# Design review: a minibinder for a Bacteroidota ATPase

The target is a histidine kinase-, DNA gyrase B-, and HSP90-like ATPase from Bacteroidota.

Target sequence: MSHPIFFDLDKHFTEIHREGEPIFAYRGAITTDFINNTLFLVEAKLDDLIDHGAVRKKVYNVLVESLQNLFHHVDSPTGLVNNNGSYGLFVLTKLDAGFKVFTGNFILNERVDGLRKKLEKINTLTKEELKDFYKFVLNNQEFSSKGGGGLGLIDIARKTGTKLIYSFEPYDSSFCFFTFSVVIPEEEK

Starting binder sequence: MPLTFAQRVQRLVDEAEADIAAGRIRIAADGDPVPEERMRDDRGNPVTVEIYKYGDRLAIIIS

Co-folded model of the target and the binder:
Amino acid sequence: MSHPIFFDLDKHFTEIHREGEPIFAYRGAITTDFINNTLFLVEAKLDDLIDHGAVRKKVYNVLVESLQNLFHHVDSPTGLVNNNGSYGLFVLTKLDAGFKVFTGNFILNERVDGLRKKLEKINTLTKEELKDFYKFVLNNQEFSSKGGGGLGLIDIARKTGTKLIYSFEPYDSSFCFFTFSVVIPEEEK
Amino acid sequence: MPLTFAQRVQRLVDEAEADIAAGRIRIAADGDPVPEERMRDDRGNPVTVEIYKYGDRLAIIIS
Repeated sequence: MSHPIFFDLDKHFTEIHREGEPIFAYRGAITTDFINNTLFLVEAKLDDLIDHGAVRKKVYNVLVESLQNLFHHVDSPTGLVNNNGSYGLFVLTKLDAGFKVFTGNFILNERVDGLRKKLEKINTLTKEELKDFYKFVLNNQEFSSKGGGGLGLIDIARKTGTKLIYSFEPYDSSFCFFTFSVVIPEEEK
Repeated sequence: MPLTFAQRVQRLVDEAEADIAAGRIRIAADGDPVPEERMRDDRGNPVTVEIYKYGDRLAIIIS
């Protein structure tokens, strides 16, 4: 069997959910059922793990935004490695003083440059600049493409106060595997 | 009323927690797998659910 193209999805999934203390990990189709099932299962875990209501709400809101970005931005290579269509990864990990959210999904190669530039811009902005940028994108929403994801990523960066971590792994001539993670501190710095 | 997939997974977690509290189950530390559970989601698709112990917590792995 030839090595599929550029990225070993099973190895990547195994490495991510086995580092640290995972709470929840998923590999498979990214559907509305996945979102609802994940929120149901994870909310119970957060209630047990987080006593402070404001911190719990922050973590929950970042999870919702991360899942929505995954759902709206997933592209589907047809019939390639796993023949799964809308394949993606989601991992929630407990850290000593916070949480880490990881997602992975395919995107079309032509979308890489736009997404990279957006992520680079967000990572250069201060919390106040992110607030202003969020308002700008919201007020100009009529020309934002559906599934552009700008509001969600900006909001994640603003609410966490941490840099967005990402990678683009070539998959084939049409698709790249995009990974995204962010640390959600339990306390404001 | 039939349980949803998410409710069935939560039931497995609750049963594992009860078994641990009662001393009926050994779950290896450091994320060694317990026997996987083969289930179907709410659309009938096959899924695998694994519940691991990490520290004082159980992790849910769905694939």

All structures and changes in binding described here are computed, not measured.

1. A59Y/I60W/S63W ranks far lower than the starting design, which remains the parent. In the parent, the binder's third strand pairs with a target strand: A59 lies against target P22 and I23, I60 against F24, L41 and K45, and S63 against R27. The variant has no reliable pose, suggesting that this strand cannot accommodate so much aromatic bulk at once.

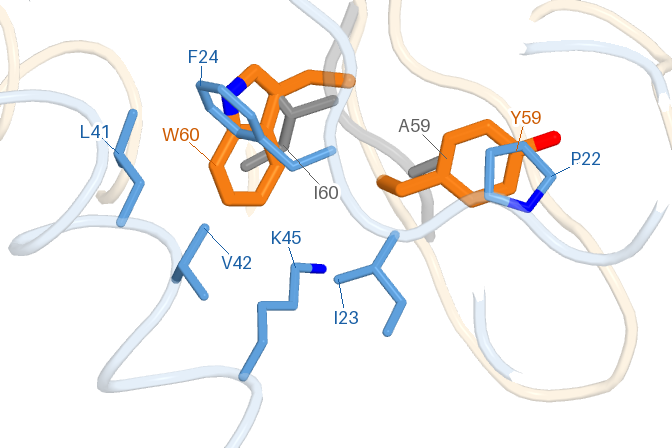
I60W and A59Y, overlaid on the parent's pose near target P22, I23, F24, L41 and K45, with old side chains gray, new ones orange and target residues blue. The close-ups each come from a single predicted structure, whose polar contacts are dashed; the text counts only contacts that most of the models share.

2. Y54K/S63G is predicted to impair binding and is dropped. On the binder's second strand, lysine still touches target E21 and P22, but may cover them less well than the tyrosine ring. G63 trades packing on target R27 for a backbone hydrogen bond to it. Either change could be responsible.

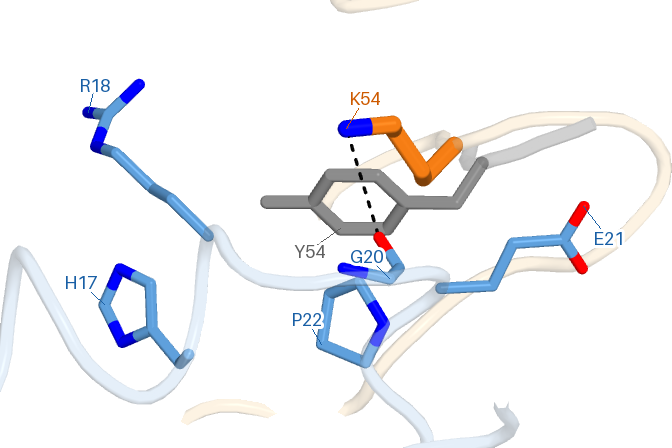
Y54K beside target E21 and P22.

3. Q7E/E36I ranks higher and becomes the parent. Binder position 7, in the first helix, rests on target F40 as either glutamine or glutamate. Position 36, in the first strand, has no lasting target contact before or after. The contacts do not explain the gain.

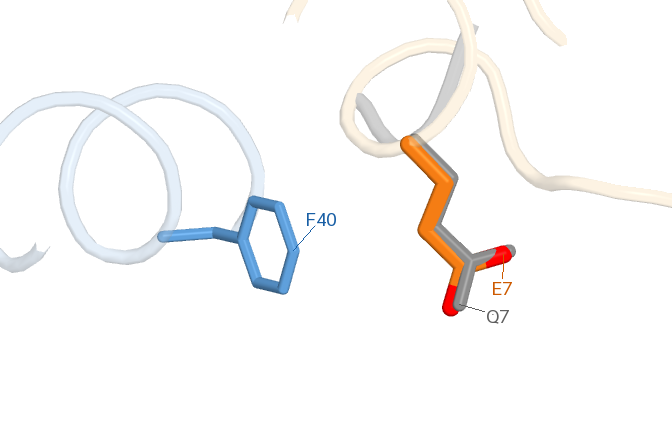
Q7E beside target F40.

4. R43N/R57Y/A59E ranks much worse and is discarded. The binder's loop residue 43 exchanges a salt bridge with target D33 for a hydrogen bond, while Y57 keeps target L49 but loses the E21 salt bridge and K94 contact. E59 hydrogen-bonds to target H17, yet brings charge against nonpolar P22 and I23. Binder I60 also loses target L41, so the central strand may be less well seated.

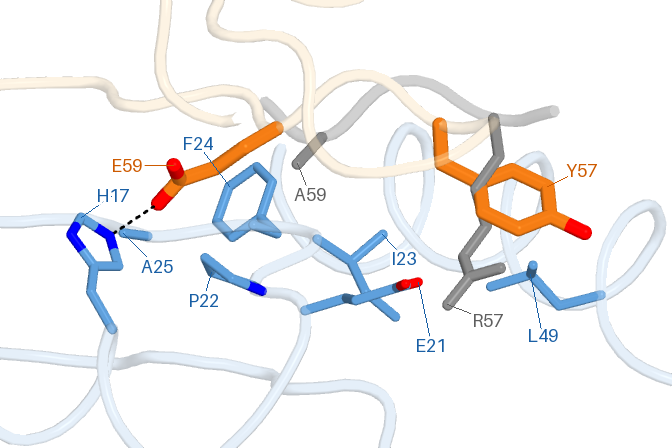
A59E and R57Y near target H17, E21, P22, I23 and L49.

5. R38P/R43D/A59P is predicted to impair binding severely, and the parent stays. No dependable pose emerges. Both prolines fall in binder strands, where their rigid rings and missing amide hydrogens could disrupt the sheet, and position 59 directly adjoins the pairing with the target. R43D also reverses the charge that paired with target D33.

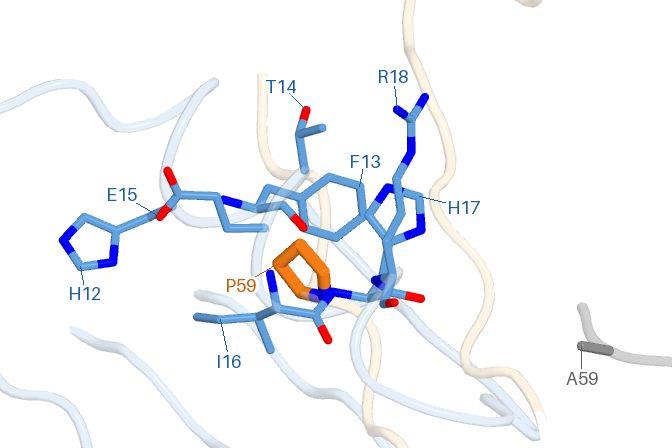
A59P, overlaid on the parent's pose, with target F13, I16 and H17.

6. Q10H/I60M/I62Q ranks far below the parent and is set aside. Helix residue Q10 only grazes the target, but I60 and I62 both pack on target F24 and hydrogen-bond to the target's backbone. The variant's placement is uncertain, plausibly because flexible methionine and polar glutamine replace branched, nonpolar residues that favor a strand.

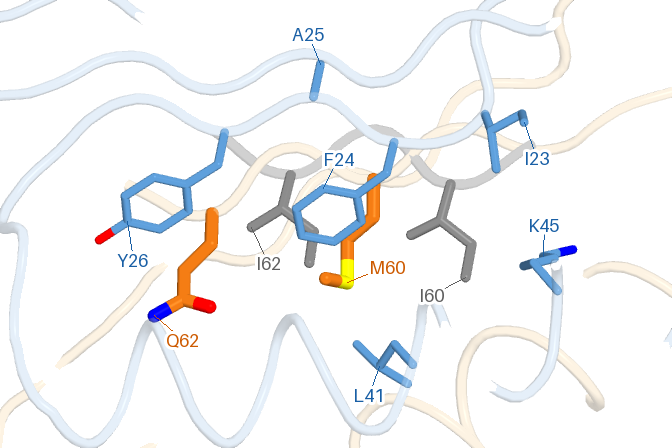
I60M and I62Q near target F24, Y26, L41 and K45.

7. P33L/P35A/R43E is predicted to improve binding and is carried forward. Binder positions 33 and 35 have no persistent target contact in either form. E43 gives up the salt bridge and sits near the like charge of target D33, but packs on T31 and hydrogen-bonds to N82 and N83. Binder D42 gains a hydrogen bond to target N37, although D42 and D30 now approach acidic target residues too. The new loop contacts may outweigh the repulsion, or replacing the prolines may help the fold.

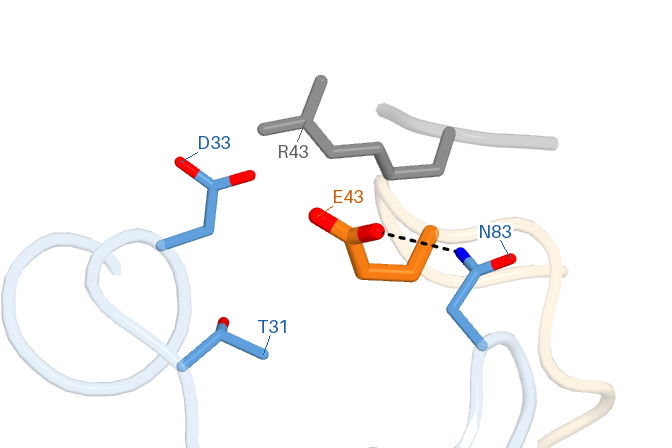
R43E with target T31, D33 and N83.

8. V13D/A29S/K53R ranks about level with the parent and is not kept. In the binder's helix, D13 forms a salt bridge with target K45 where valine had no stable contact. Positions 29 and 53 remain off the interface. Hydrogen bonds from binder D42 to target N37 and from E43 to target N82 disappear, perhaps offsetting the new pair.

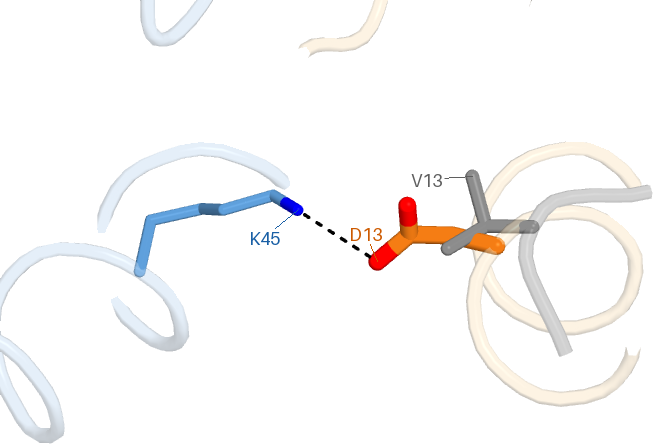
V13D beside target K45.

9. A6I/I61A/S63D ranks far worse, leaving the parent in place. I6 adds target L41 to the helix's contacts with N37 and F40, and D63 forms a salt bridge with target R27. However, A61 keeps target F13 but no longer reaches A25, and the binder's loop loses hydrogen bonds to target N37 and N83. Thinner packing at 61 or crowding at 6 could outweigh the additions.

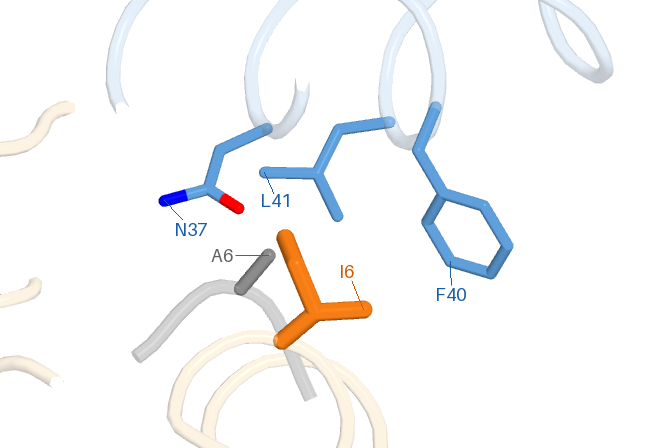
A6I against target N37, F40 and L41.

10. F5Y/E7K/Y54S/I61V is predicted to impair binding sharply and is rejected. Y5 still only brushes target N37, K7 stays on F40, and the smaller V61 retains F13 and A25. S54 hydrogen-bonds to the backbone of target P22 but loses the ring's contact with E21. Binder E43 and G44 lose their hydrogen bonds to the target's N82–N83 loop, though binder N45 gains one. Reduced packing and a shifted loop may both contribute.

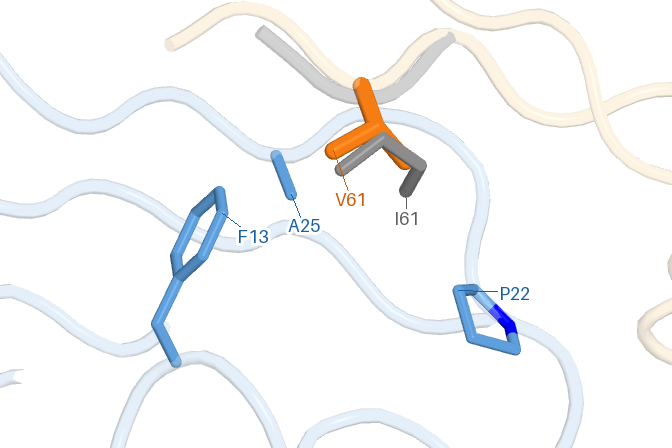
I61V with target F13, P22 and A25.

11. D41N/Y54A/A59Y/I60V ranks much lower and is not adopted. N41 loses faint contacts with target Y26 and A29, A54 scarcely reaches target P22, and Y59 meets P22 and I23 as alanine did. V60 loses its packing on target F24, L41 and K45, along with the backbone bond to I23. Valine may be too short for this site, or the neighboring tyrosine may push the strand away.

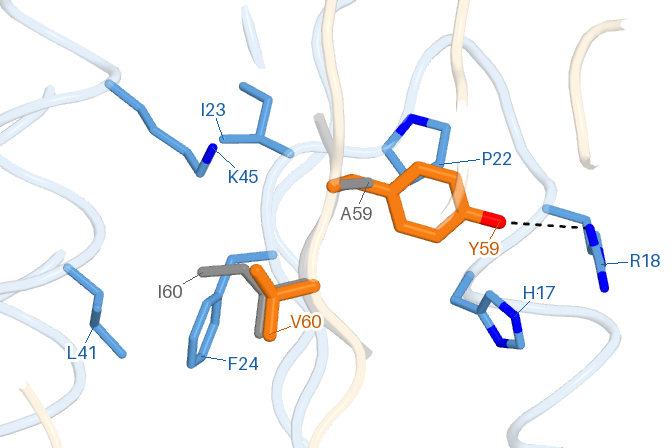
I60V and A59Y near target P22, I23, F24, L41 and K45.

12. With D42E/G44Y/Y54F/I62T, the variant ranks far worse and the parent is retained. The model finds no convincing pose. Threonine offers less nonpolar surface than I62 for target F24 and Y26, and tyrosine may crowd the place where G44 hydrogen-bonds to target N82. E42 lengthens the side chain that bonded to target N37, and F54 removes only a hydroxyl. Their effects cannot be separated.

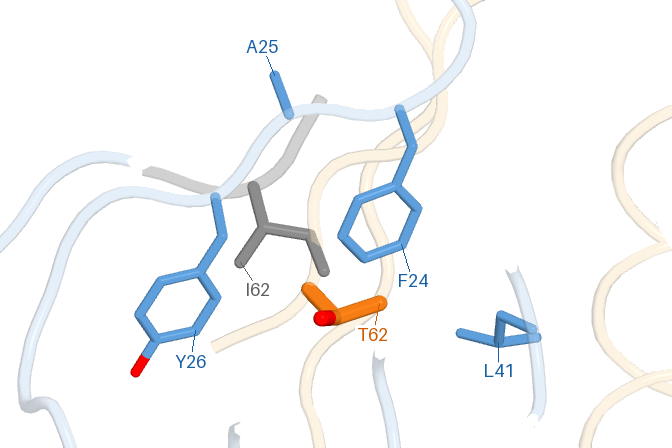
I62T near target F24, A25, Y26 and L41.

13. E43R/N45M/I62H is predicted to impair binding greatly and is dropped. The variant cannot be placed reliably. In the parent, binder E43 and N45 engage the target's V81–N83 loop, and I62 lies on target F24 and Y26. Since earlier parents dock with R43, the methionine or the polar histidine seems a likelier cause.

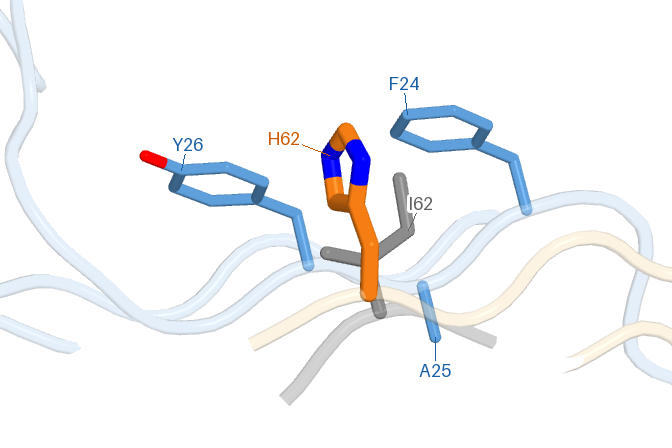
I62H near target F24, A25 and Y26.

14. E43N/Y54L/I60V falls far lower in the ranking, so the parent stands. Its pose is too uncertain to assign contacts. The mutations shorten the residue reaching target N83, remove the ring over target E21 and P22, and trim the side chain on target F24 and L41. The result fits a need for isoleucine at 60 without isolating it.

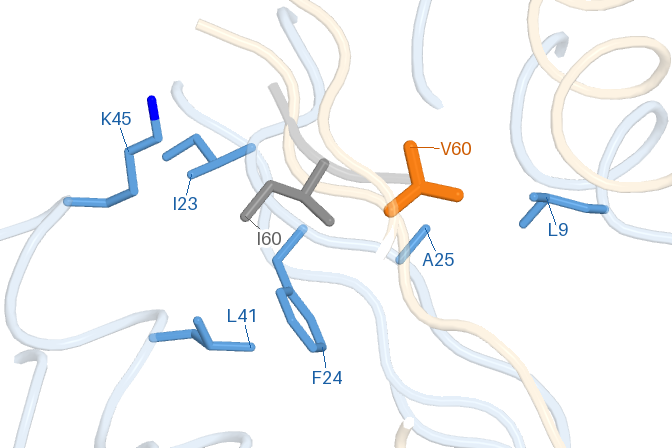
I60V near target I23, F24, L41 and K45.

15. F5T/G55Y/I60M ranks much worse and is discarded. T5 still only skims target N37, Y55 adds a loop contact with target E21, and M60 keeps all of isoleucine's partners. The contacts do not account for the drop. Methionine may fit less snugly, or losing the helix phenylalanine and loop glycine may unsettle the binder's fold.

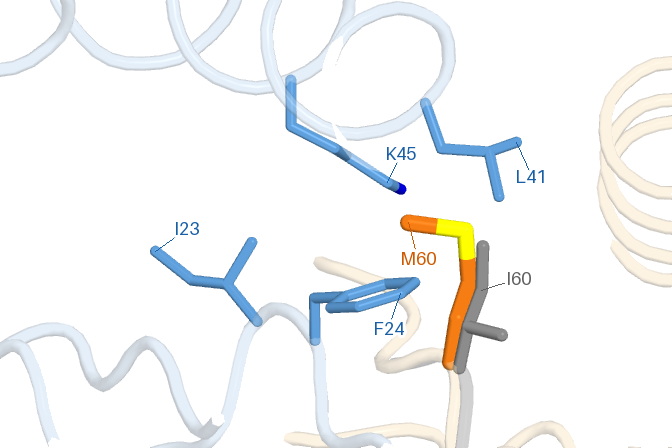
I60M with target I23, F24, L41 and K45.

16. V13D/E15Q/K53R/D56N ranks better and becomes the parent. D13 again forms a salt bridge with target K45, while positions 15, 53 and 56 make no sustained target contact. Binder R57 gains packing on target E21, and E43 moves away from target D33 while losing its bonds to N82 and N83. Variant 8 also carries V13D/K53R without a gain, so the difference lies in adding E15Q/D56N or omitting A29S. Removing negative charge may suit the area near target E21.

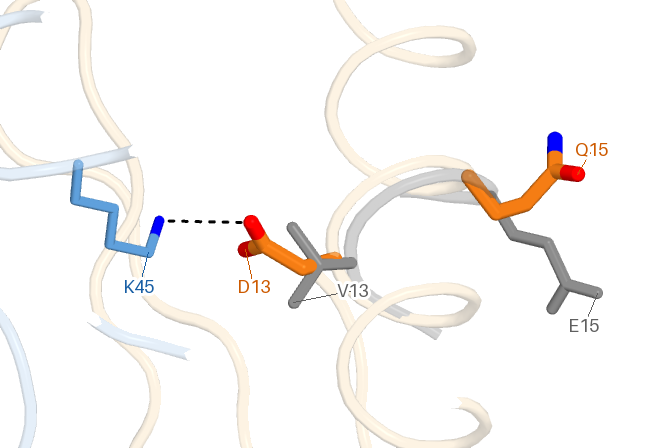
V13D and E15Q, shown with target K45.

17. D30N/I60F/I62F/S63Y is predicted to impair binding heavily and is not kept. N30 removes a like-charge approach to target E21, and the aromatic residues retain their predecessors' partners, including target F24, Y26 and R27. Elsewhere, binder Q10 loses target F40, E43 leaves T31 and nears D33, and R57 loses its bond to the E21 backbone. The larger rings may displace the surrounding interface.

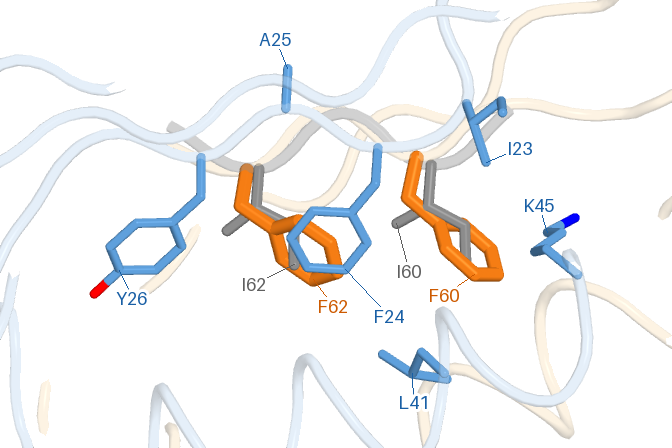
I60F and I62F against target F24, Y26, L41 and K45.

Variant 16 is the best design overall and ranks far higher than the start, with a confidently predicted interface. It combines Q7E/E36I, P33L/P35A/R43E and V13D/E15Q/K53R/D56N.

Final binder sequence: MPLTFAERVQRLDDQAEADIAAGRIRIAADGDLVAIERMRDDEGNPVTVEIYRYGNRLAIIIS

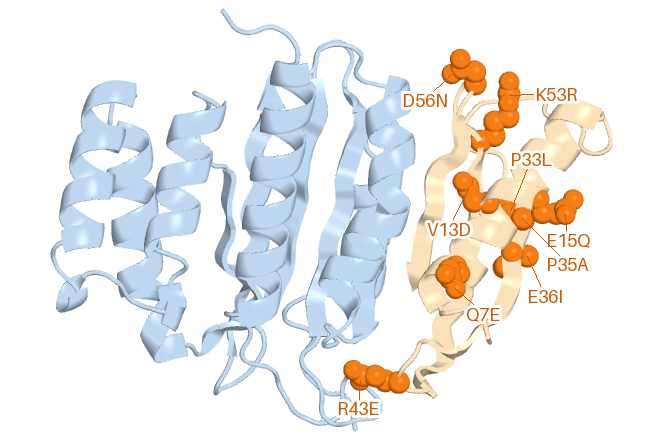
The final complex, with the target pale blue, the binder pale orange and side chains that differ from the start as orange spheres.

The predictions favor a binder strand paired with target I23, A25 and R27, carrying isoleucines at 60, 61 and 62. I60 covers target F24, L41 and K45, I61 meets F13 and A25, and I62 lies on F24 and Y26. They also favor small residues at 59 and 63, tyrosine at 54 over target E21 and P22, and arginine at 57 to pair with E21. Every variant altering these positions ranks lower, although each carries several mutations, so no single requirement is established.

Around that strand, the favored binder rests helix residues A6, E7, V9 and Q10 on the target's N37, F40 and L41 surface. D13 pairs with target K45, and polar E43 and N45 reach target T31 and N83. The predicted gains come from mutations at this periphery and away from the interface. The changes to avoid are added aromatic bulk or proline in the pairing strand, and smaller, polar or more flexible replacements for its isoleucines, even when they come with a new salt bridge or hydrogen bond.